The target is a DUF1492 domain-containing protein from Dialister.

Target sequence: MDSTKDFLEMVYKERKSISLLKRQYEEARKSLHYIKGLDYSRPHVTGGETADLSCKLVAIENEQERYIAALACQLERYTADRQKAAAIISRVSNPVSRAILQCRYIDGMKYEDICETVNYEQAQVMRLRASGLQELADVVT

Starting minibinder sequence: MDPIDELLDAAFEIYNLIKWAKEVRKSSKKGDKESDEFIKKLYDKLDAAMDKFKQMFNDMSDDDDDDDEEDS

The two are predicted to dock like this:
Amino acid sequence: MDSTKDFLEMVYKERKSISLLKRQYEEARKSLHYIKGLDYSRPHVTGGETADLSCKLVAIENEQERYIAALACQLERYTADRQKAAAIISRVSNPVSRAILQCRYIDGMKYEDICETVNYEQAQVMRLRASGLQELADVVT
Amino acid sequence: MDPIDELLDAAFEIYNLIKWAKEVRKSSKKGDKESDEFIKKLYDKLDAAMDKFKQMFNDMSDDDDDDDEEDS
């Protein structure tokens, strides 16, 4: 069924999107480093206000809390979807087709690396992948 | 163990340190030196946890490949 293939493709993309969050994490980290570098003992030019740094620290904490919570949520969702995908793939009867689907959708491997791992050329890998996906479409309602 | 599971655990550590610093700041009295020192310690731990988390990210994405959809 096309929905099983669509789900496995989604799991593959979920894993890839986690690496994209690295840049957002580094931006949050730089913000924290900037605040630590302000040193509370140093005079500040913003006028007669005495406690402005506490407000900036609270703002940074809130931003980082939201960011890391969203990242943890995405990681949890991926982990759950990965477990579901693994269970689905385990039902494939052909062991080579099953291994190819695991390499691709569970381990996030490129087809070039899958070919090397299973010792087949890419045309054969794609055929065995398609066969496994068809089996899942026939059995899973 | 999947590297993603280790990354999730590290993300929870960072989150909990942030929450703890916020709770101490929220419940502390103005000018309380003991609370200020504890918050500084929490920030030091947070910085170390974020460095560890960054290293885990770097280890996980050792070869960022364009996942080409190109037909060969």

All structures and outcomes below are computed predictions rather than measurements, and real binding may differ.

## Step 1: A11K and D67E

A11K puts a long, charged side chain in the binder's first helix, and D67E lengthens an acid in its tail. The starting design, our first reference, cannot be placed reliably on the target, so neither old residue has assignable contacts. Predicted binding is weaker, and both mutations are dropped. The variant's placement is also uncertain, leaving no contacts to explain the result.

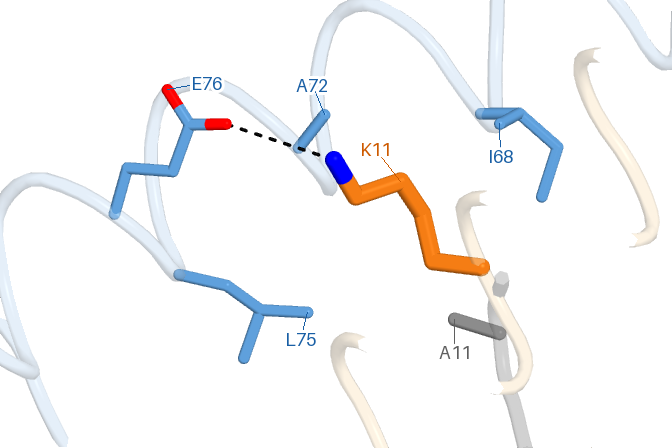
A11K near target Ile68, Ala72, Leu75 and Glu76, with the old side chain gray, the new one orange and target residues blue. Only one of the repeated predictions is pictured each time, with dashes for its possible hydrogen bonds; the description keeps to bonds found in a majority of the models.

## Step 2: Y15I and D47N

Y15I exchanges an aromatic ring for a branched aliphatic group in the first helix, while D47N removes a charge from the second. Again, the old residues have no known partners. This design is more likely to bind, by the model, and becomes the reference.

The binder now has a defined position, with Ile15 against target Ile68 and Ala69, and Asn47 against target Lys36. Isoleucine may fit that small nonpolar patch better than tyrosine, though either mutation could be responsible.

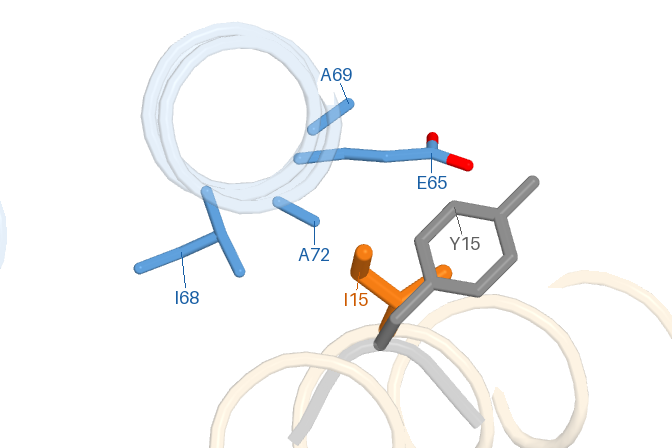
Y15I with target Glu65, Ile68, Ala69 and Ala72.

## Step 3: I18F, S27K, D51N and K54E

In the first helix, Ile18 lies against target Glu61, Gln64 and Glu65, while Ser27 has no lasting partner. In the second, Asp51 forms a salt bridge with target Arg29, and Lys54 rests on target Tyr25 and the like-charged Arg29. Predicted affinity increases with the four mutations, and all are carried forward.

Phe18 keeps the same neighbors, Lys27 remains free, and Asn51 hydrogen-bonds to target Arg29. Glu54 stays on target Tyr25 and forms a salt bridge with Arg29. Turning repulsion into attraction plausibly helps offset lost contacts with target Lys22, Asn62 and Ala69, but its contribution is not isolated.

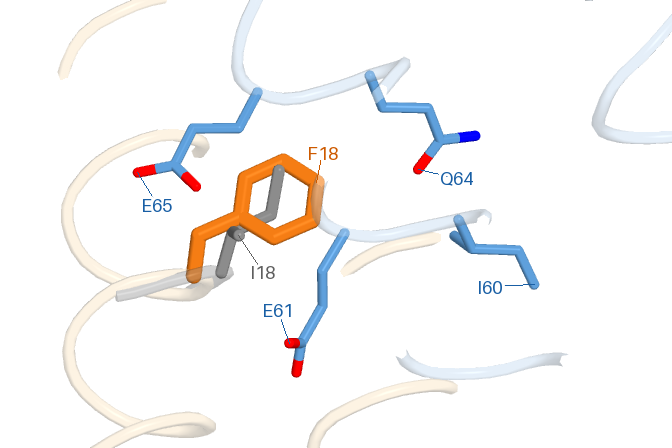
I18F with target Ile60, Glu61, Gln64 and Glu65.

## Step 4: I4L and D68E

Both mutations are conservative. Binder Ile4 sits against target Ile18 and Tyr78, and Asp68 in the tail grazes target Tyr12 and Arg104. The variant comes out behind in the prediction, so the reference stands.

Leu4 keeps target Tyr78 but trades Ile18 for Arg82, and Glu68 settles on target Tyr12. Among several rearrangements, binder Asp2 loses its salt bridge to target Arg15 and its packing against Arg82, which may outweigh the contacts gained.

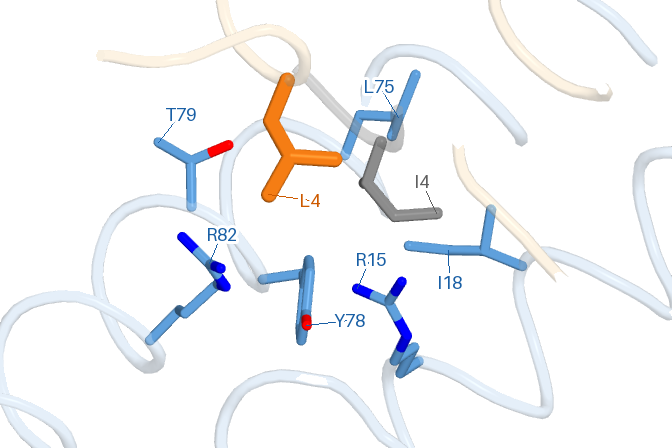
I4L with target Ile18, Tyr78, Arg82 and their neighbors.

## Step 5: L8E and N51D

L8E introduces a charge where leucine touches target Ala72, Leu75 and Glu76. N51D restores an acid where asparagine hydrogen-bonds to target Arg29. Predicted binding is about the same, and neither is kept.

Asp51 regains its salt bridge. Glu8 still touches target Leu75 and hydrogen-bonds to Thr79, but sits near the negative Glu76. The new attractions and repulsion may roughly cancel.

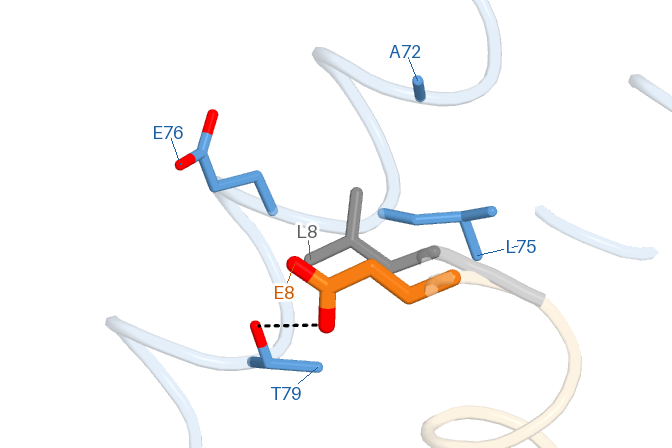
L8E with target Ala72, Leu75, Glu76 and Thr79.

## Step 6: S61D and D66E

Ser61, in the second helix, only brushes target Lys22, and Asp66 in the tail has no stable partner. Mutating them leaves predicted affinity essentially unchanged, and the reference is retained. Asp61 and Glu66 make only glancing contact with target Lys22 and Lys110, respectively, probably too little for the opposite charges to matter.

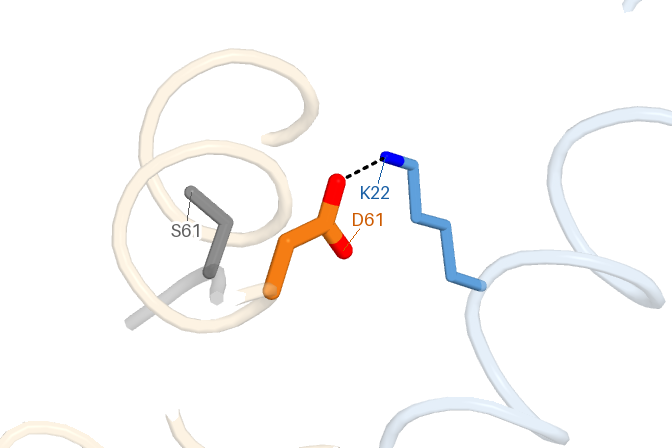
S61D beside target Lys22.

## Step 7: P3A and S72E

These mutations lie at opposite ends of the binder. Pro3 makes no persistent contact, whereas Ser72 hydrogen-bonds to target Arg129. The pair is predicted to diminish binding and is discarded.

Neither new residue engages the target. The binder shifts, and its Asp2 stops packing against target Arg82. Losing the terminal hydrogen bond or altering the start of the helix could each contribute.

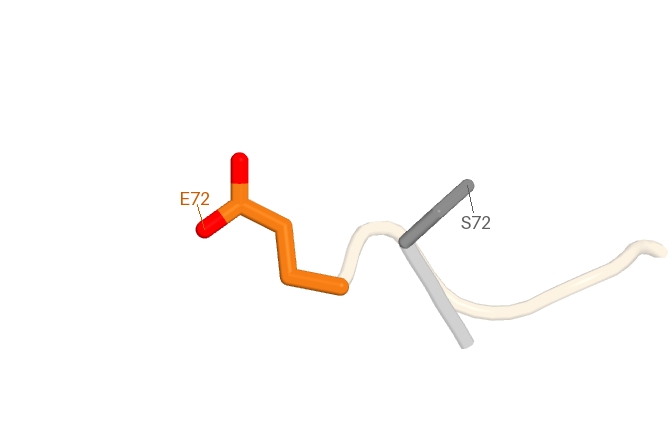
S72E, with the old binder overlaid on the new pose and no target residue near enough to draw.

## Step 8: D2F and I4M

D2F replaces an acid that forms salt bridges with target Arg15 and Arg82. I4M puts a flexible side chain where isoleucine meets target Ile18 and Tyr78. Predicted affinity decreases, and the reference stays.

In a shifted pose, Phe2 scarcely reaches the arginines and Met4 rests only on target Tyr78. The lost salt bridges are a likely cost, although the two mutations cannot be judged separately here.

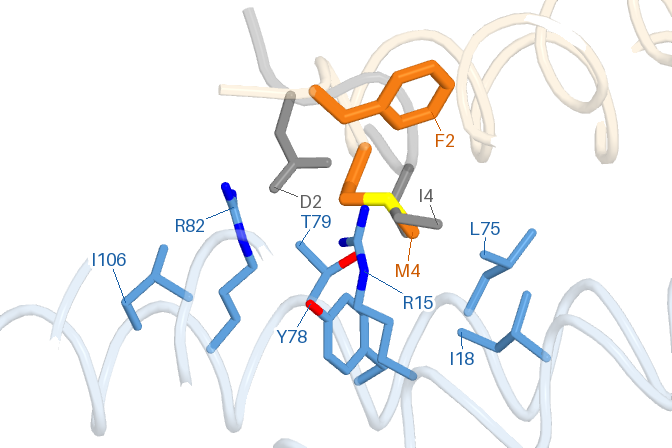
I4M and D2F with target residues including Arg15, Ile18, Tyr78 and Arg82.

## Step 9: I4F and D63A

I4F brings a ring to the site beside target Ile18 and Tyr78, and D63A removes a tail charge with no regular partner. The variant comes out about level in the prediction and is not adopted.

Phe4 spreads across target Arg15, Leu75, Tyr78 and Arg82. However, the binder moves: Asp2 loses its salt bridge to target Arg15, and Leu8 leaves target Leu75. The larger side chain seems to gain contacts at its neighbors' expense.

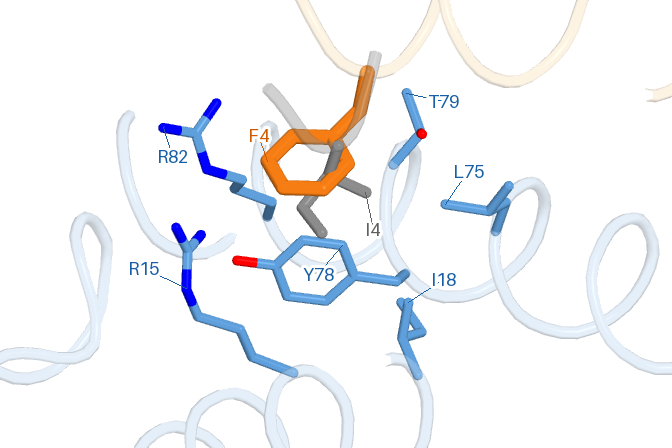
I4F among target Arg15, Ile18, Leu75, Tyr78, Thr79 and Arg82.

## Step 10: I4M and S61M

Methionine replaces both Ile4, which contacts target Ile18 and Tyr78, and Ser61, which just reaches target Lys22. Predicted binding is stronger, making this the new reference.

Met4 lies on target Tyr78 and Thr79, and Met61 on target Arg15 and Tyr78, so both binder helices meet the same ring. The pose adjusts, bringing binder Phe53 onto target Leu75 while breaking the bridge from binder Asp2 to target Arg15. Since I4M also appears in the losing design of step 8, the gain may come from Met61 or from the methionines together.

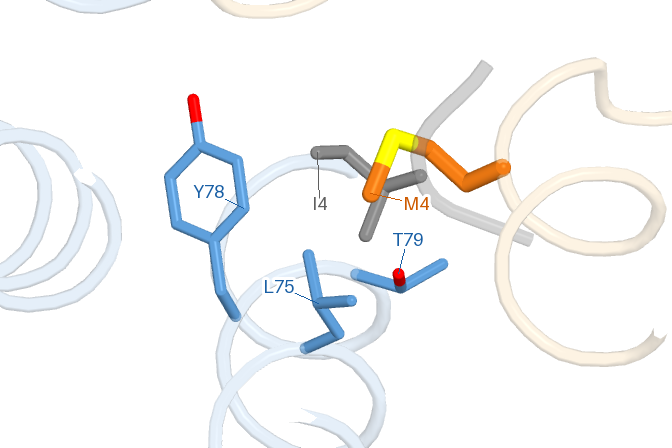
I4M with target Leu75, Tyr78 and Thr79, the old binder overlaid on the new pose.

## Step 11: M50Q and M60L

In the second helix, Met50 leans on target Tyr25 and Arg29, and Met60 skims target Arg15. Together the mutations are predicted to boost binding, and both enter the reference.

Gln50 preserves the packing and adds hydrogen bonds to target Tyr25, Arg29 and Gln64, although binder Glu54 loses its own bond to that tyrosine. Leu60 makes a backbone hydrogen bond with target Arg15. Glutamine probably suits its polar surroundings by combining a methionine-like reach with an amide tip, but Leu60 may share the credit.

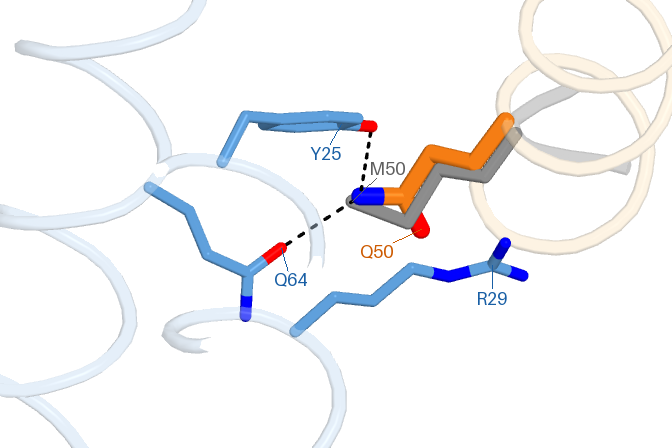
M50Q with target Tyr25, Arg29 and Gln64.

## Step 12: Q50L and D68A

Q50L replaces the amide bonded to target Tyr25, Arg29 and Gln64. D68A trims a tail residue that now hydrogen-bonds to target Tyr12 and touches Lys110. By the model, the variant is less likely to bind, and it is set aside.

Leu50 contacts target Arg29 and Ile68, but its side chain cannot hydrogen-bond, and Ala68 has no steady partner. Lost polar contacts at either site could explain the decline.

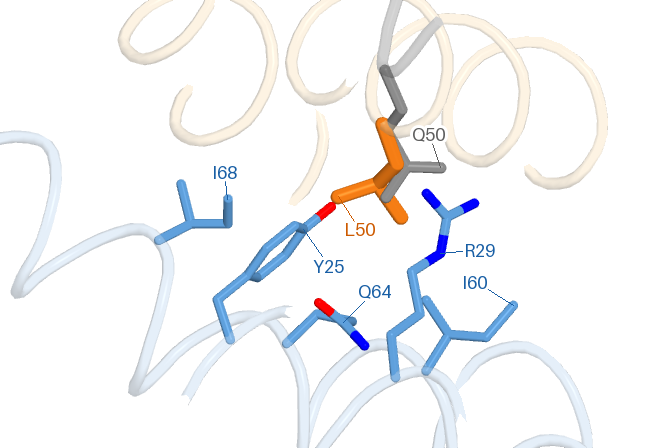
Q50L with target Tyr25, Arg29, Ile60, Gln64 and Ile68.

## Step 13: F18Y and F57I

F18Y adds a hydroxyl to the ring lying along target Glu61, Gln64, Glu65 and Ile68. F57I shrinks a residue spanning target Ile18 and Lys22. Predicted binding weakens, so both phenylalanines stay.

Tyr18 gains a hydrogen bond to target Gln64 but leaves Glu61, and Ile57 retains only target Lys22. The new bond apparently fails to repay the lost packing.

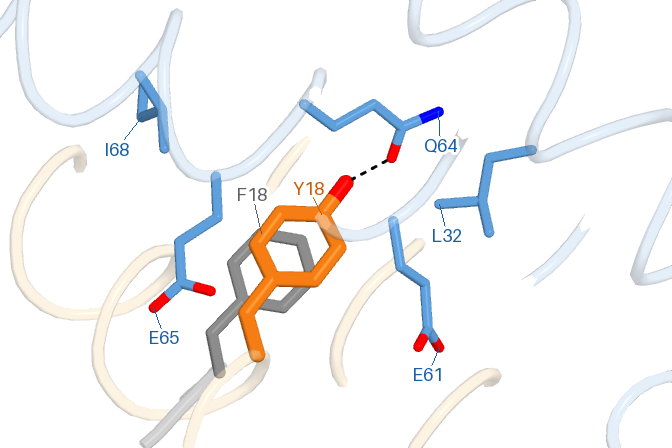
F18Y with target Leu32, Glu61, Gln64, Glu65 and Ile68.

## Step 14: L8I and K22V

Binder Leu8 currently touches target Ala72 and Glu76. Binder Lys22 hydrogen-bonds to target Asn62 and forms a salt bridge with Glu65. With both mutated, predicted affinity increases, and the variant becomes the reference.

Ile8 meets target Leu75 and Glu76, and Val22 meets target Val58. Along the same helix, Ile15 and Lys19 gain contact with target Glu65, and Arg25 with target Leu57. Closer packing along this helix may be worth more than the polar contacts lost, since exposed salt bridges compete with water.

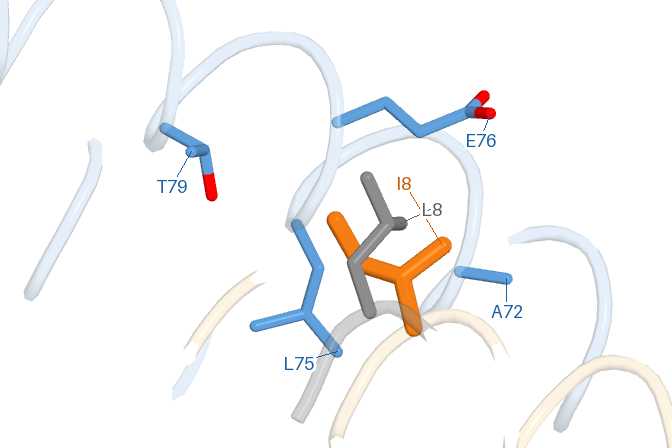
L8I with target Ala72, Leu75, Glu76 and Thr79.

## Step 15: L7H and A21I

L7H places a polar ring where leucine rests on target Leu75, and A21I enlarges a residue that grazes target Glu61. Predicted binding is far weaker, and the pair is rejected.

His7 hardly reaches target Leu75, Ile21 finds no stable partner, and the contacts just gained by binder Ile15, Lys19 and Arg25 disappear. A lost hydrophobic contact, extra bulk at position 21, or both may unsettle the first helix.

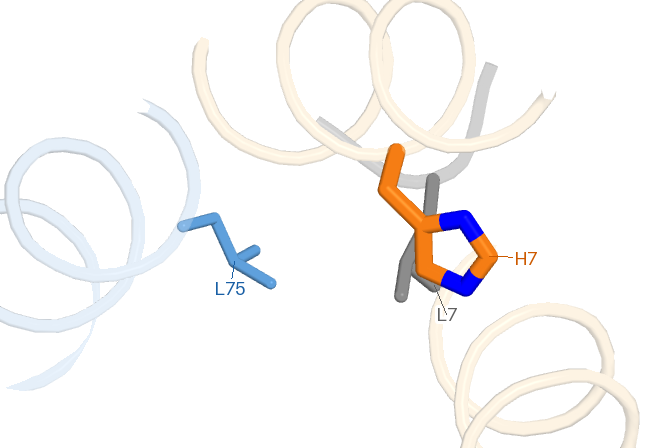
L7H beside target Leu75.

## Step 16: V24T and K29I

Neither Val24 in the first helix nor Lys29 in the following loop holds a contact with the target. The mutations make no appreciable difference to predicted affinity and are not retained. Thr24 remains free, while Ile29 reaches target Ser54, a peripheral contact that seems to add little.

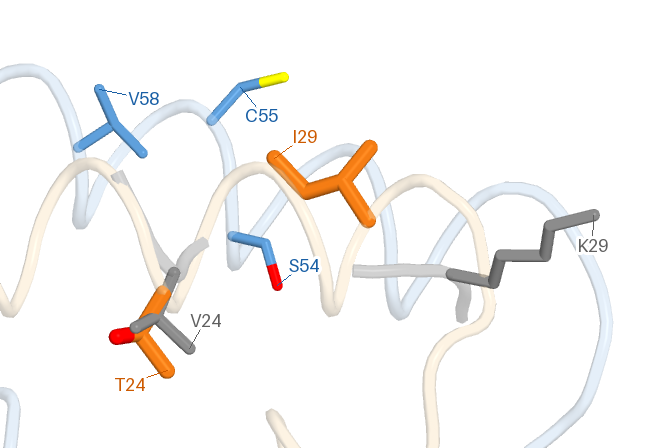
K29I and V24T with target Ser54, Cys55 and Val58.

## The final design

The best design is the one from step 14, which comes out far ahead of the start in the prediction and has a confidently modelled interface. It carries I4M, L8I, Y15I, I18F, K22V, S27K, D47N, M50Q, D51N, K54E, M60L and S61M.

Final sequence: MDPMDELIDAAFEIINLFKWAVEVRKKSKKGDKESDEFIKKLYDKLNAAQNKFEQMFNDLMDDDDDDDEEDS

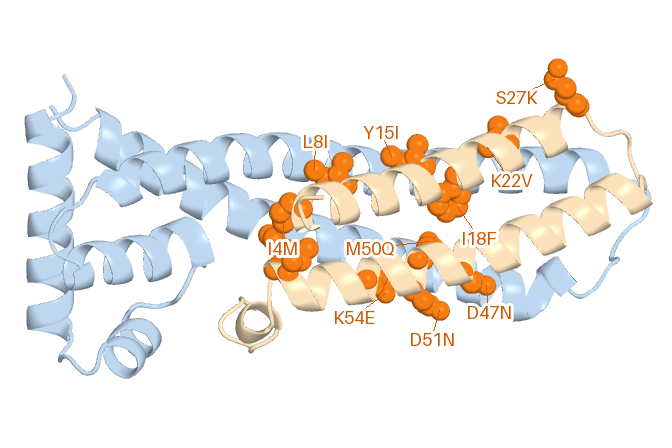
The final complex, with the target pale blue, the binder pale orange and side chains that differ from the start as orange spheres.

## What the target wants

The predictions favor a largely nonpolar face on the binder's first helix. Met4, Leu7 and Ile8 cover the region around target Leu75 and Tyr78, Ile15 meets target Ile68 and Ala69, Phe18 lies along target Glu61, Gln64 and Glu65, and Val22 meets target Val58.

On the second helix, they favor polar partners for target Tyr25 and Arg29: amides at binder positions 50 and 51, though an acid may also serve at 51, and glutamate at 54. Large hydrophobic residues complete this face, with Phe53 on target Leu71 and Leu75, Phe57 on target Ile18, and Met61 on target Tyr78.

Because mutations are always tested together, the warnings apply to combinations. The predictions most strongly disfavor histidine at binder position 7 with added bulk at 21. They also disfavor the pairs that remove the amide at 50, the ring at 57 or the acid at 2, and no variant with an altered tail improves predicted binding.